The starting design was a helical minibinder of 94 residues, modelled with its third and fourth helices against a bacterial HTH arsR-type domain-containing protein.

Target sequence: MDLKTATEIGKCLSNETRFQIMEWLKEPEKNFPPHETLKHFNDGVCVTYIQEKAGLSQSTISTYLTNMEKCGLLISTRHGKWSYLKRNENTIGKFIKFLK

Starting binder sequence: GAAEVEALIRELREVKRTAKSAKEFARKAREILERLKKERDPQAVKDGLGNAHHIIRQYAKANGARDEARIDKLHFEVLEAYEEAYERLKREQQ

Predicted complex (target, then binder):
Amino acid sequence: MDLKTATEIGKCLSNETRFQIMEWLKEPEKNFPPHETLKHFNDGVCVTYIQEKAGLSQSTISTYLTNMEKCGLLISTRHGKWSYLKRNENTIGKFIKFLK
Amino acid sequence: GAAEVEALIRELREVKRTAKSAKEFARKAREILERLKKERDPQAVKDGLGNAHHIIRQYAKANGARDEARIDKLHFEVLEAYEEAYERLKREQQ
Repeated sequence: MDLKTATEIGKCLSNETRFQIMEWLKEPEKNFPPHETLKHFNDGVCVTYIQEKAGLSQSTISTYLTNMEKCGLLISTRHGKWSYLKRNENTIGKFIKFLK
Repeated sequence: GAAEVEALIRELREVKRTAKSAKEFARKAREILERLKKERDPQAVKDGLGNAHHIIRQYAKANGARDEARIDKLHFEVLEAYEEAYERLKREQQ
């Protein structure tokens, strides 16, 4: 991980809501009921559930989640019409290693 | 217990069908959630709150109320209660 990439991750985490989303996704089964269609959390949490728990507008949360995916913190998987997000543990591990 | 939680969820489904406004729905749903959270069976409460979340989502979609402030607050409240019920259940299993 180079300095530019680490800086973009740091910028992404400098927002309290984006940081909170990362914390919720550490324990998806604690923070969210399973989606009615996909009953497991292997691919993470449905985007709309994250939006509902954050309590901000759909457009604001969509922008936040797109930025978090683009900086490498989140992985998106699509099942039918629903998108699911989980933590990118590989990127997070590299970021932590960079800061040590 | 479980039977009381099921009755509360049935009541919430009826509120979804009969409420005349998002204001009425949110008020009645919140009253049901407060009673549901007080039930003693943590597994039943957790599962019931998951069902309540689905019912609230169904109401919001069917009535165009997704960005209604009182519905947004209700979404937040049910998901916070779900987290609390999960933590309670996990503590009692240890």

On binder helix 3, H53 and R57 met target Y49 and E52, while H54 rested against target E36. Along helix 4, H75 touched target E52, and L79 and Y82 lay against the target loop around P33. Farther along, E83, Y86 and E87 gathered around target K30.

All structures and binding effects described here were computed predictions, and experiments might show something different. Each trial made one mutation in the template, meaning the best binder up to that point.

## Trial 1: R57N

R57N, in helix 3, greatly reduced predicted binding. The arginine had hydrogen-bonded to target T48, lain against target Y49 and E52, and formed a salt bridge with that glutamate. Asparagine, being short and neutral, probably could not cover all three partners, and the variant had no reliable placement on the target.

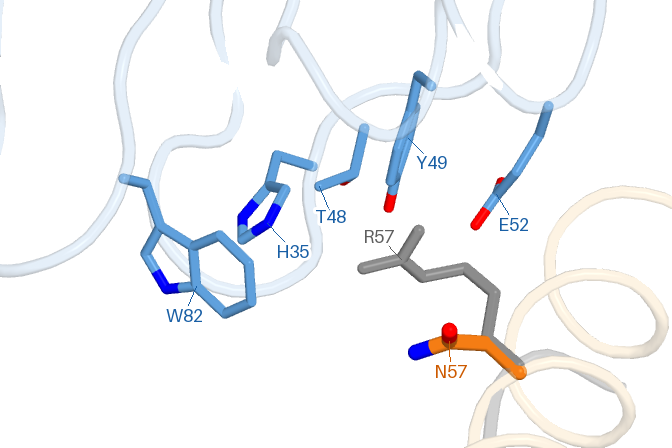
R57N overlaid on the template's pose near target T48, Y49 and E52, with the old side chain gray, the new one orange and target residues blue. These views use one predicted model apiece and draw its polar contacts as dashes; the text follows the consensus of the predictions, so the two can differ.

## Trial 2: R57Y

With R57Y, the binder was predicted to bind far more weakly. Tyrosine offered bulk and a hydroxyl group, but no positive charge to pair with target E52. Losing that pairing may have mattered, although the modelled complex was too uncertain to show what the ring touched.

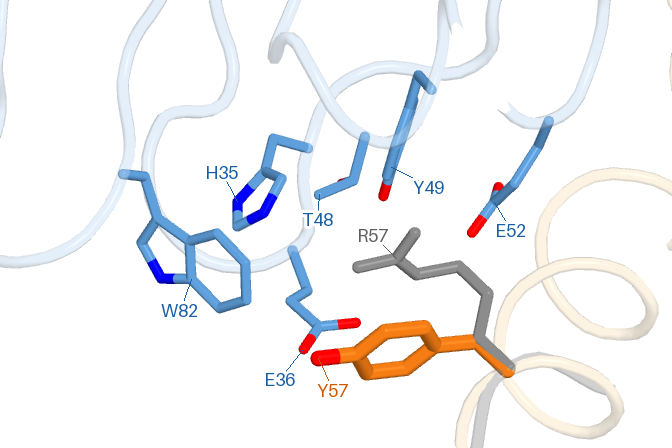
R57Y overlaid on the template's pose, beside target T48, Y49 and E52.

## Trial 3: Y86M

Predicted binding was sharply reduced by Y86M, in helix 4. The tyrosine had rested against target E29 and K30, whereas the methionine variant gave no dependable binding arrangement. A flexible chain may have been a poor substitute for a broad, rigid ring.

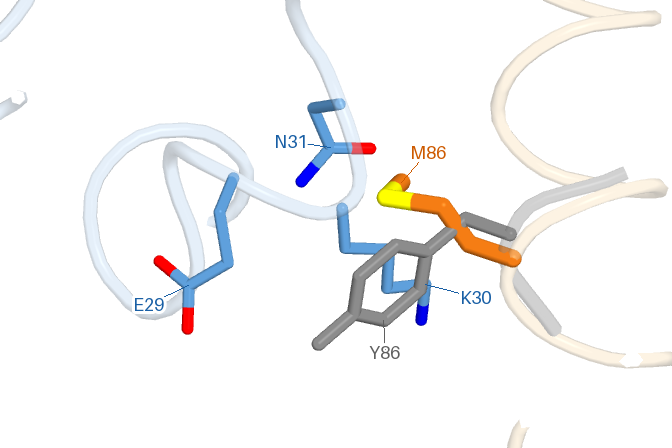
Y86M overlaid on the template's pose, with target E29, K30 and N31.

## Trial 4: E83R

E83R, in helix 4, greatly improved predicted binding. The glutamate had touched target K30 and formed a salt bridge with target K53. Arginine kept the contact with K30 but put a positive charge near both lysines, so charge pairing alone would have suggested the opposite result.

Elsewhere, binder F76 gained contact with target K53, and binder L79 exchanged target E52 for target F32. This shift in packing may have outweighed the repulsion, but the contacts did not fully explain the gain. The E83R variant became the template.

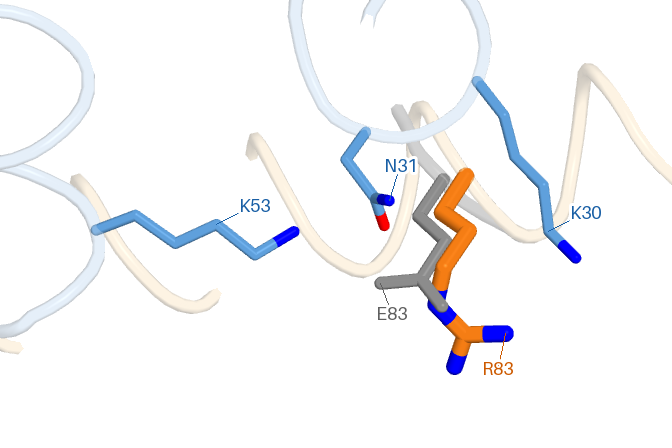
E83R with target K30, N31 and K53.

## Trial 5: R57N

On the template carrying R83, R57N again left predicted binding much reduced. Here the arginine had formed salt bridges with both target E36 and E52, besides meeting target T48 and Y49. With asparagine, the binder could not be placed reliably, suggesting that the change in helix 4 had not made these interactions dispensable.

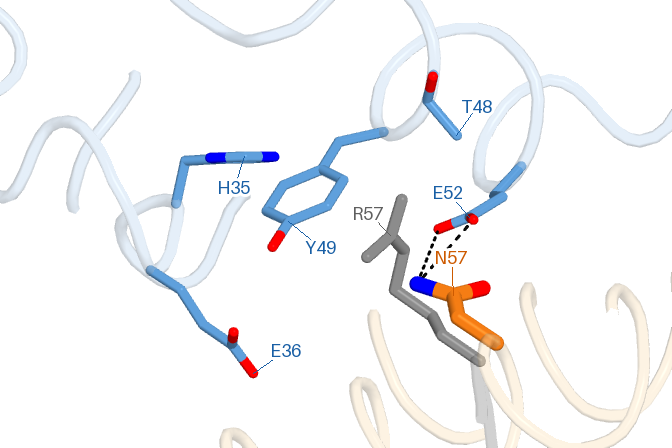
R57N among target E36, T48, Y49 and E52.

## Trial 6: H75R

The H75R variant was predicted to bind much more weakly. Histidine had sat against target E52 from helix 4, but arginine only grazed it, despite their opposite charges. Binder H53 also lost its hydrogen bond to target E52, binder L79 its contact with target F32, and binder E80 its salt bridge with target K53. The longer side chain seemed to unsettle the surrounding interface.

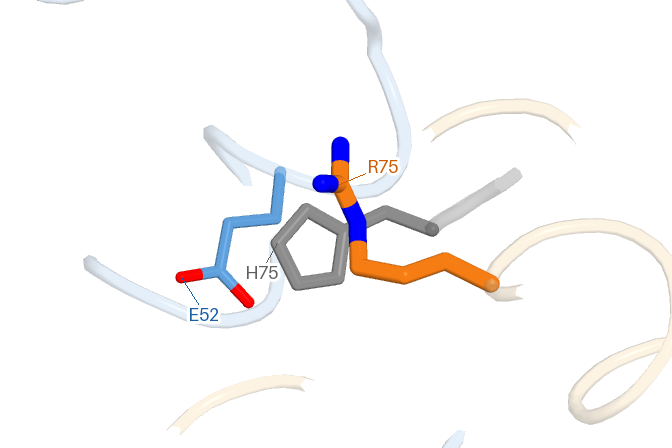
H75R beside target E52.

## Trial 7: R57L

A large reduction in predicted binding followed R57L. Leucine could supply neither arginine's hydrogen bond to target T48 nor its salt bridges to target E36 and E52, and no trustworthy complex emerged. Hydrophobic surface alone appeared insufficient for this polar patch.

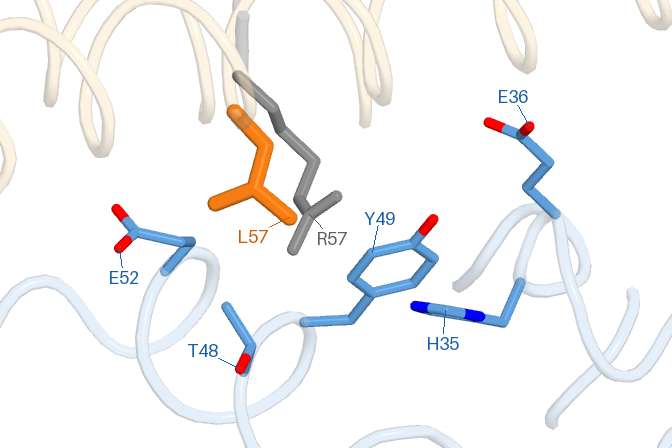
R57L with target E36, T48, Y49 and E52.

## Trial 8: Y82I

Y82I strongly reduced predicted binding. This helix 4 tyrosine had contacted target K30, F32 and P33, a setting suited to an aromatic ring, which can stack against proline and phenylalanine. The smaller, branched isoleucine probably could not cover the same surface, though the variant's position on the target remained uncertain.

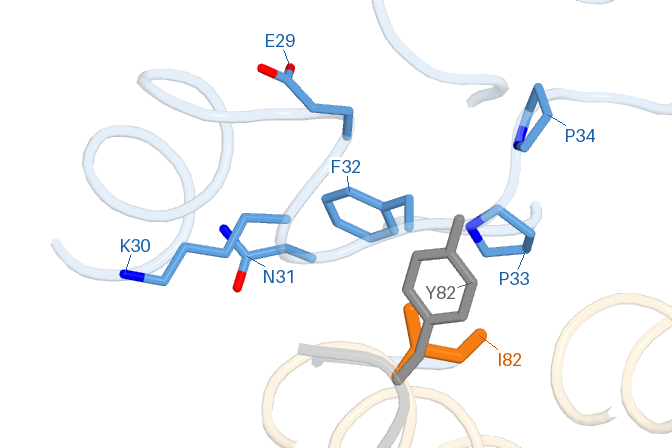
Y82I near target K30, F32 and P33.

## Trial 9: L79F

Predicted binding was essentially unchanged by L79F. Phenylalanine kept leucine's contacts with target F32, P33 and K53 and also reached target E52, but binder F76 lost contact with target K53. The gain and loss may have cancelled. The position tolerated either hydrophobic side chain, and the template kept leucine.

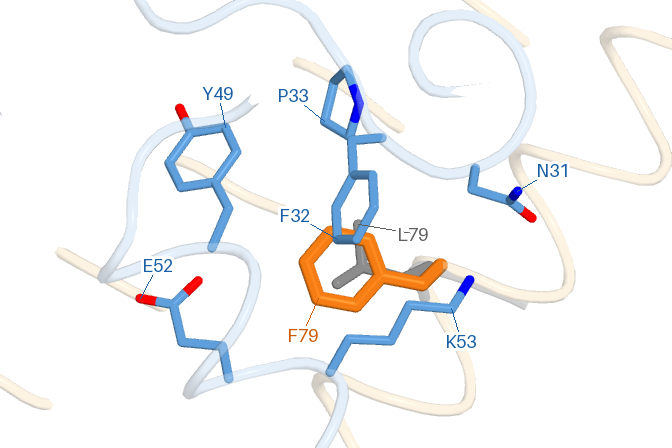
L79F among target F32, P33, E52 and K53.

## Trial 10: H75M

With H75M, predicted binding was heavily reduced. Methionine lay against target E52 as histidine had, while binder L79 lost contact with target F32. So small a change in contacts did not account for the size of the effect.

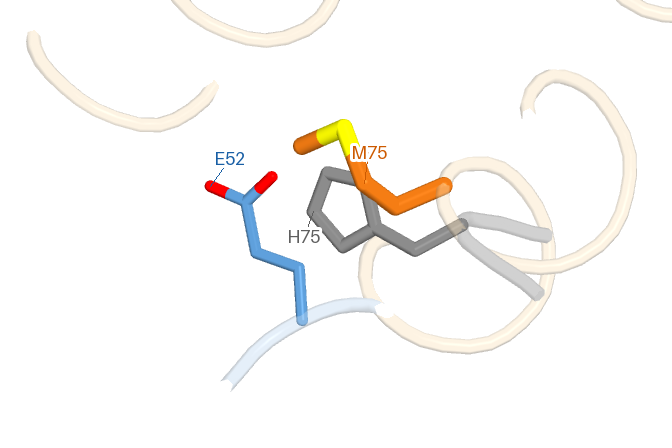
H75M next to target E52.

## Trial 11: E87W

The binder carrying E87W was predicted to bind far more weakly. The glutamate, toward the end of helix 4, had both touched target K30 and formed a salt bridge with it. Tryptophan removed the charge and added a bulky ring. Either could have been responsible, since the variant's contacts could not be modelled with confidence.

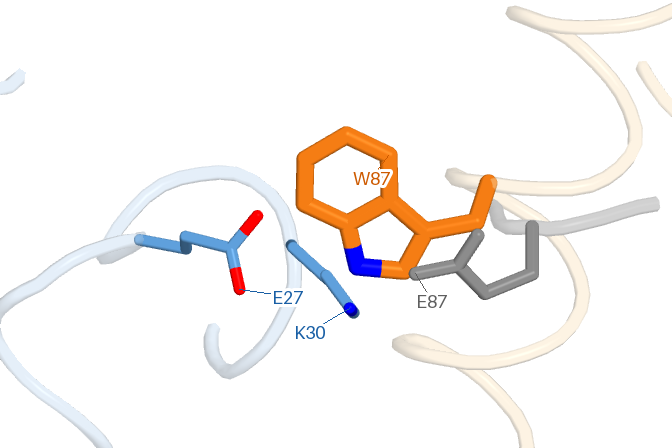
E87W overlaid on the template's pose, near target E27 and K30.

## Trial 12: F76E

F76E reduced predicted binding by a wide margin. The phenylalanine in helix 4 had leaned against target K53. Glutamate might have been expected to pair with that lysine, yet the variant found no well-defined place on the target. Lysine has a long hydrocarbon stem below its charge, and covering it may have been the more useful role here.

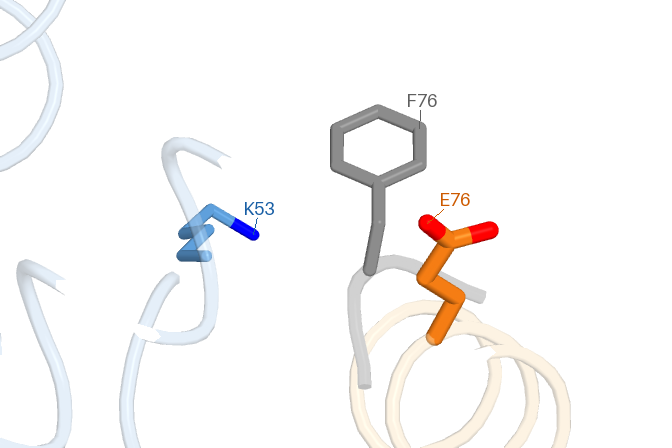
F76E beside target K53.

## Trial 13: Y86V

Predicted binding was much reduced with Y86V. Tyrosine's contacts with target E29 and K30 gave way to an uncertain complex. Valine is small and poorly suited to helices, but helix-friendly methionine had also fared badly, so loss of the tyrosine ring was the likelier shared cause.

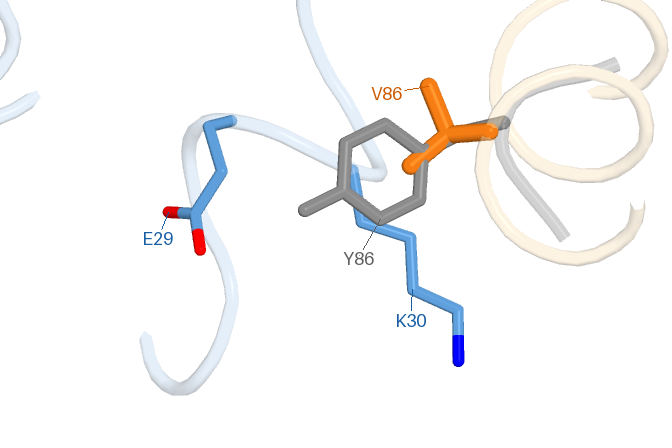
Y86V overlaid on the template's pose, with target E29 and K30.

## Trial 14: E87D

E87D left predicted binding about the same. The shorter aspartate gave up glutamate's packing against target K30 but preserved the salt bridge. Together with the tryptophan result, this suggested that a negative charge mattered more here than close packing. The template retained E87.

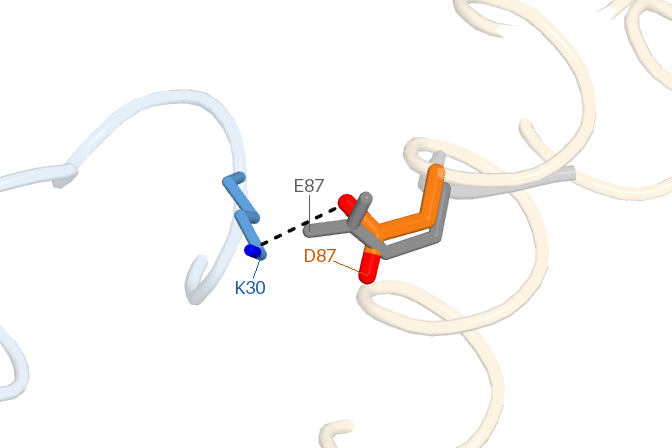
E87D next to target K30.

## Trial 15: D72Q

The D72Q variant was predicted to bind more tightly. Early in helix 4, aspartate had touched the target loop at G55. Glutamine kept that contact and added a hydrogen bond to the backbone of target L56. Its extra length and its amide, which can donate as well as accept hydrogen bonds, plausibly made this possible. D72Q joined E83R in the template.

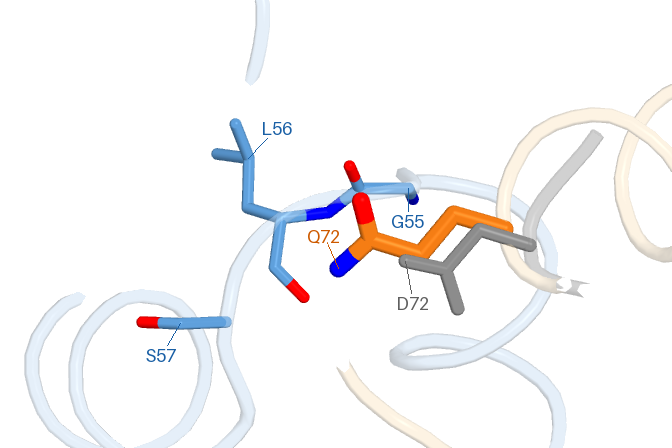
D72Q with target G55, L56 and S57.

## Trial 16: Y86K

Y86K brought a steep reduction in predicted binding. Where tyrosine had covered target E29 and K30, lysine produced no credible bound arrangement, despite the chance to pair with E29. As with methionine and valine, the missing aromatic ring offered the simplest explanation.

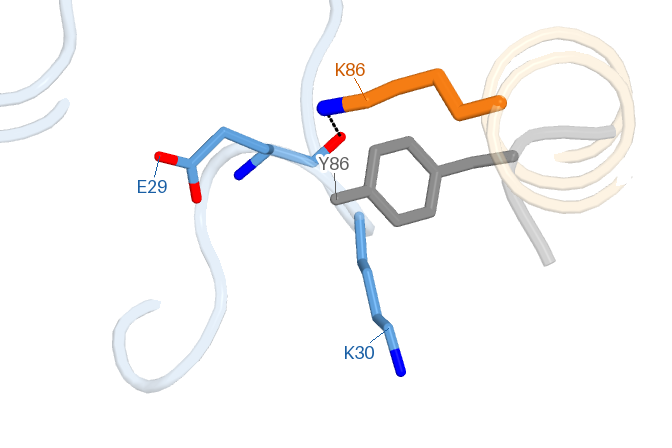
Y86K near target E29 and K30.

## Trial 17: H75K

After H75K, the binder was predicted to bind much more weakly. Lysine kept histidine's contact with target E52 and even added a salt bridge, while binder Q72 lost its packing against target G55. Since arginine, methionine and lysine had all done poorly, histidine's compact ring probably fitted better than a long flexible chain, charged or not.

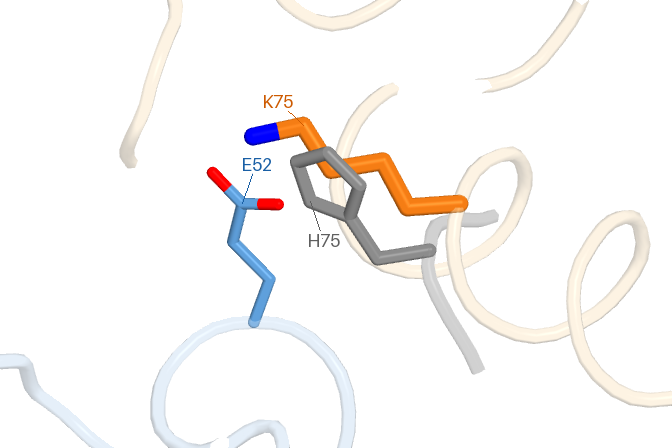
H75K beside target E52.

## Trial 18: R57Y

On the template carrying Q72 and R83, R57Y reduced predicted binding, though less severely than in the starting design. Tyrosine lay against target T48 and E52 but lacked arginine's hydrogen bond, its salt bridge and its contact with target Y49. Elsewhere, binder R66 gained a hydrogen bond to target Q51, and binder R83 came near the like charge of target K30. The improved template may have cushioned the loss of arginine.

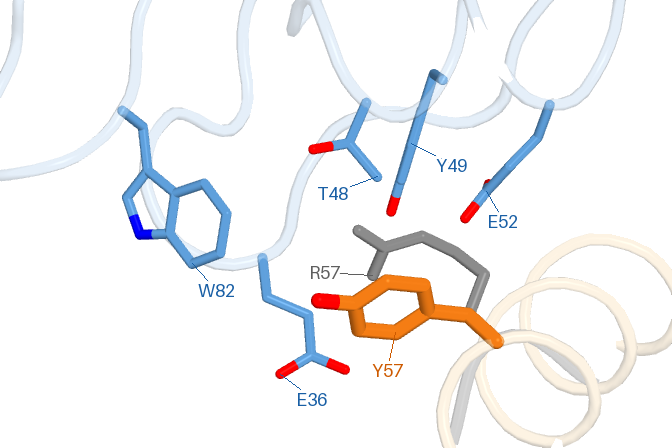
R57Y among target E36, T48, Y49 and E52.

## The final design and what the target favored

The best design combined E83R and D72Q and was predicted to bind far more tightly than the start, with a confidently modelled interface.

Final binder sequence: GAAEVEALIRELREVKRTAKSAKEFARKAREILERLKKERDPQAVKDGLGNAHHIIRQYAKANGARDEARIQKLHFEVLEAYREAYERLKREQQ

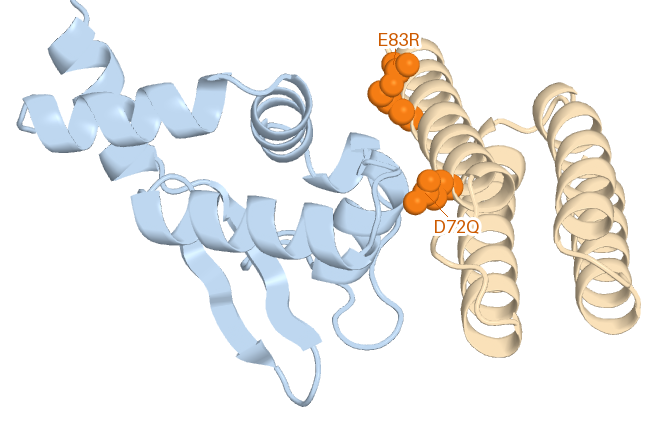
The whole final complex, with the target pale blue, the binder pale orange and the side chains from D72Q and E83R as orange spheres.

On binder helix 3, the predictions favored arginine at 57, whose reach, charge and hydrogen bonding served target T48, Y49 and E52 together. Binder H53 shared that patch but was never varied.

On helix 4, they favored rings: H75 against target E52, F76 against target K53, Y82 against target F32 and P33, and Y86 against target E29 and K30. Binder position 79 accepted leucine or phenylalanine, and position 87 accepted either acidic residue opposite target K30. Glutamine was preferred to aspartate at 72, where it reached the target backbone, and arginine to glutamate at 83, despite the nearby target lysines.

The changes to avoid, according to the predictions, were a neutral residue at binder position 57, tryptophan in place of the acid at 87, and removal of any of those helix 4 rings, even when the replacement offered a charge opposite to that of its target neighbour.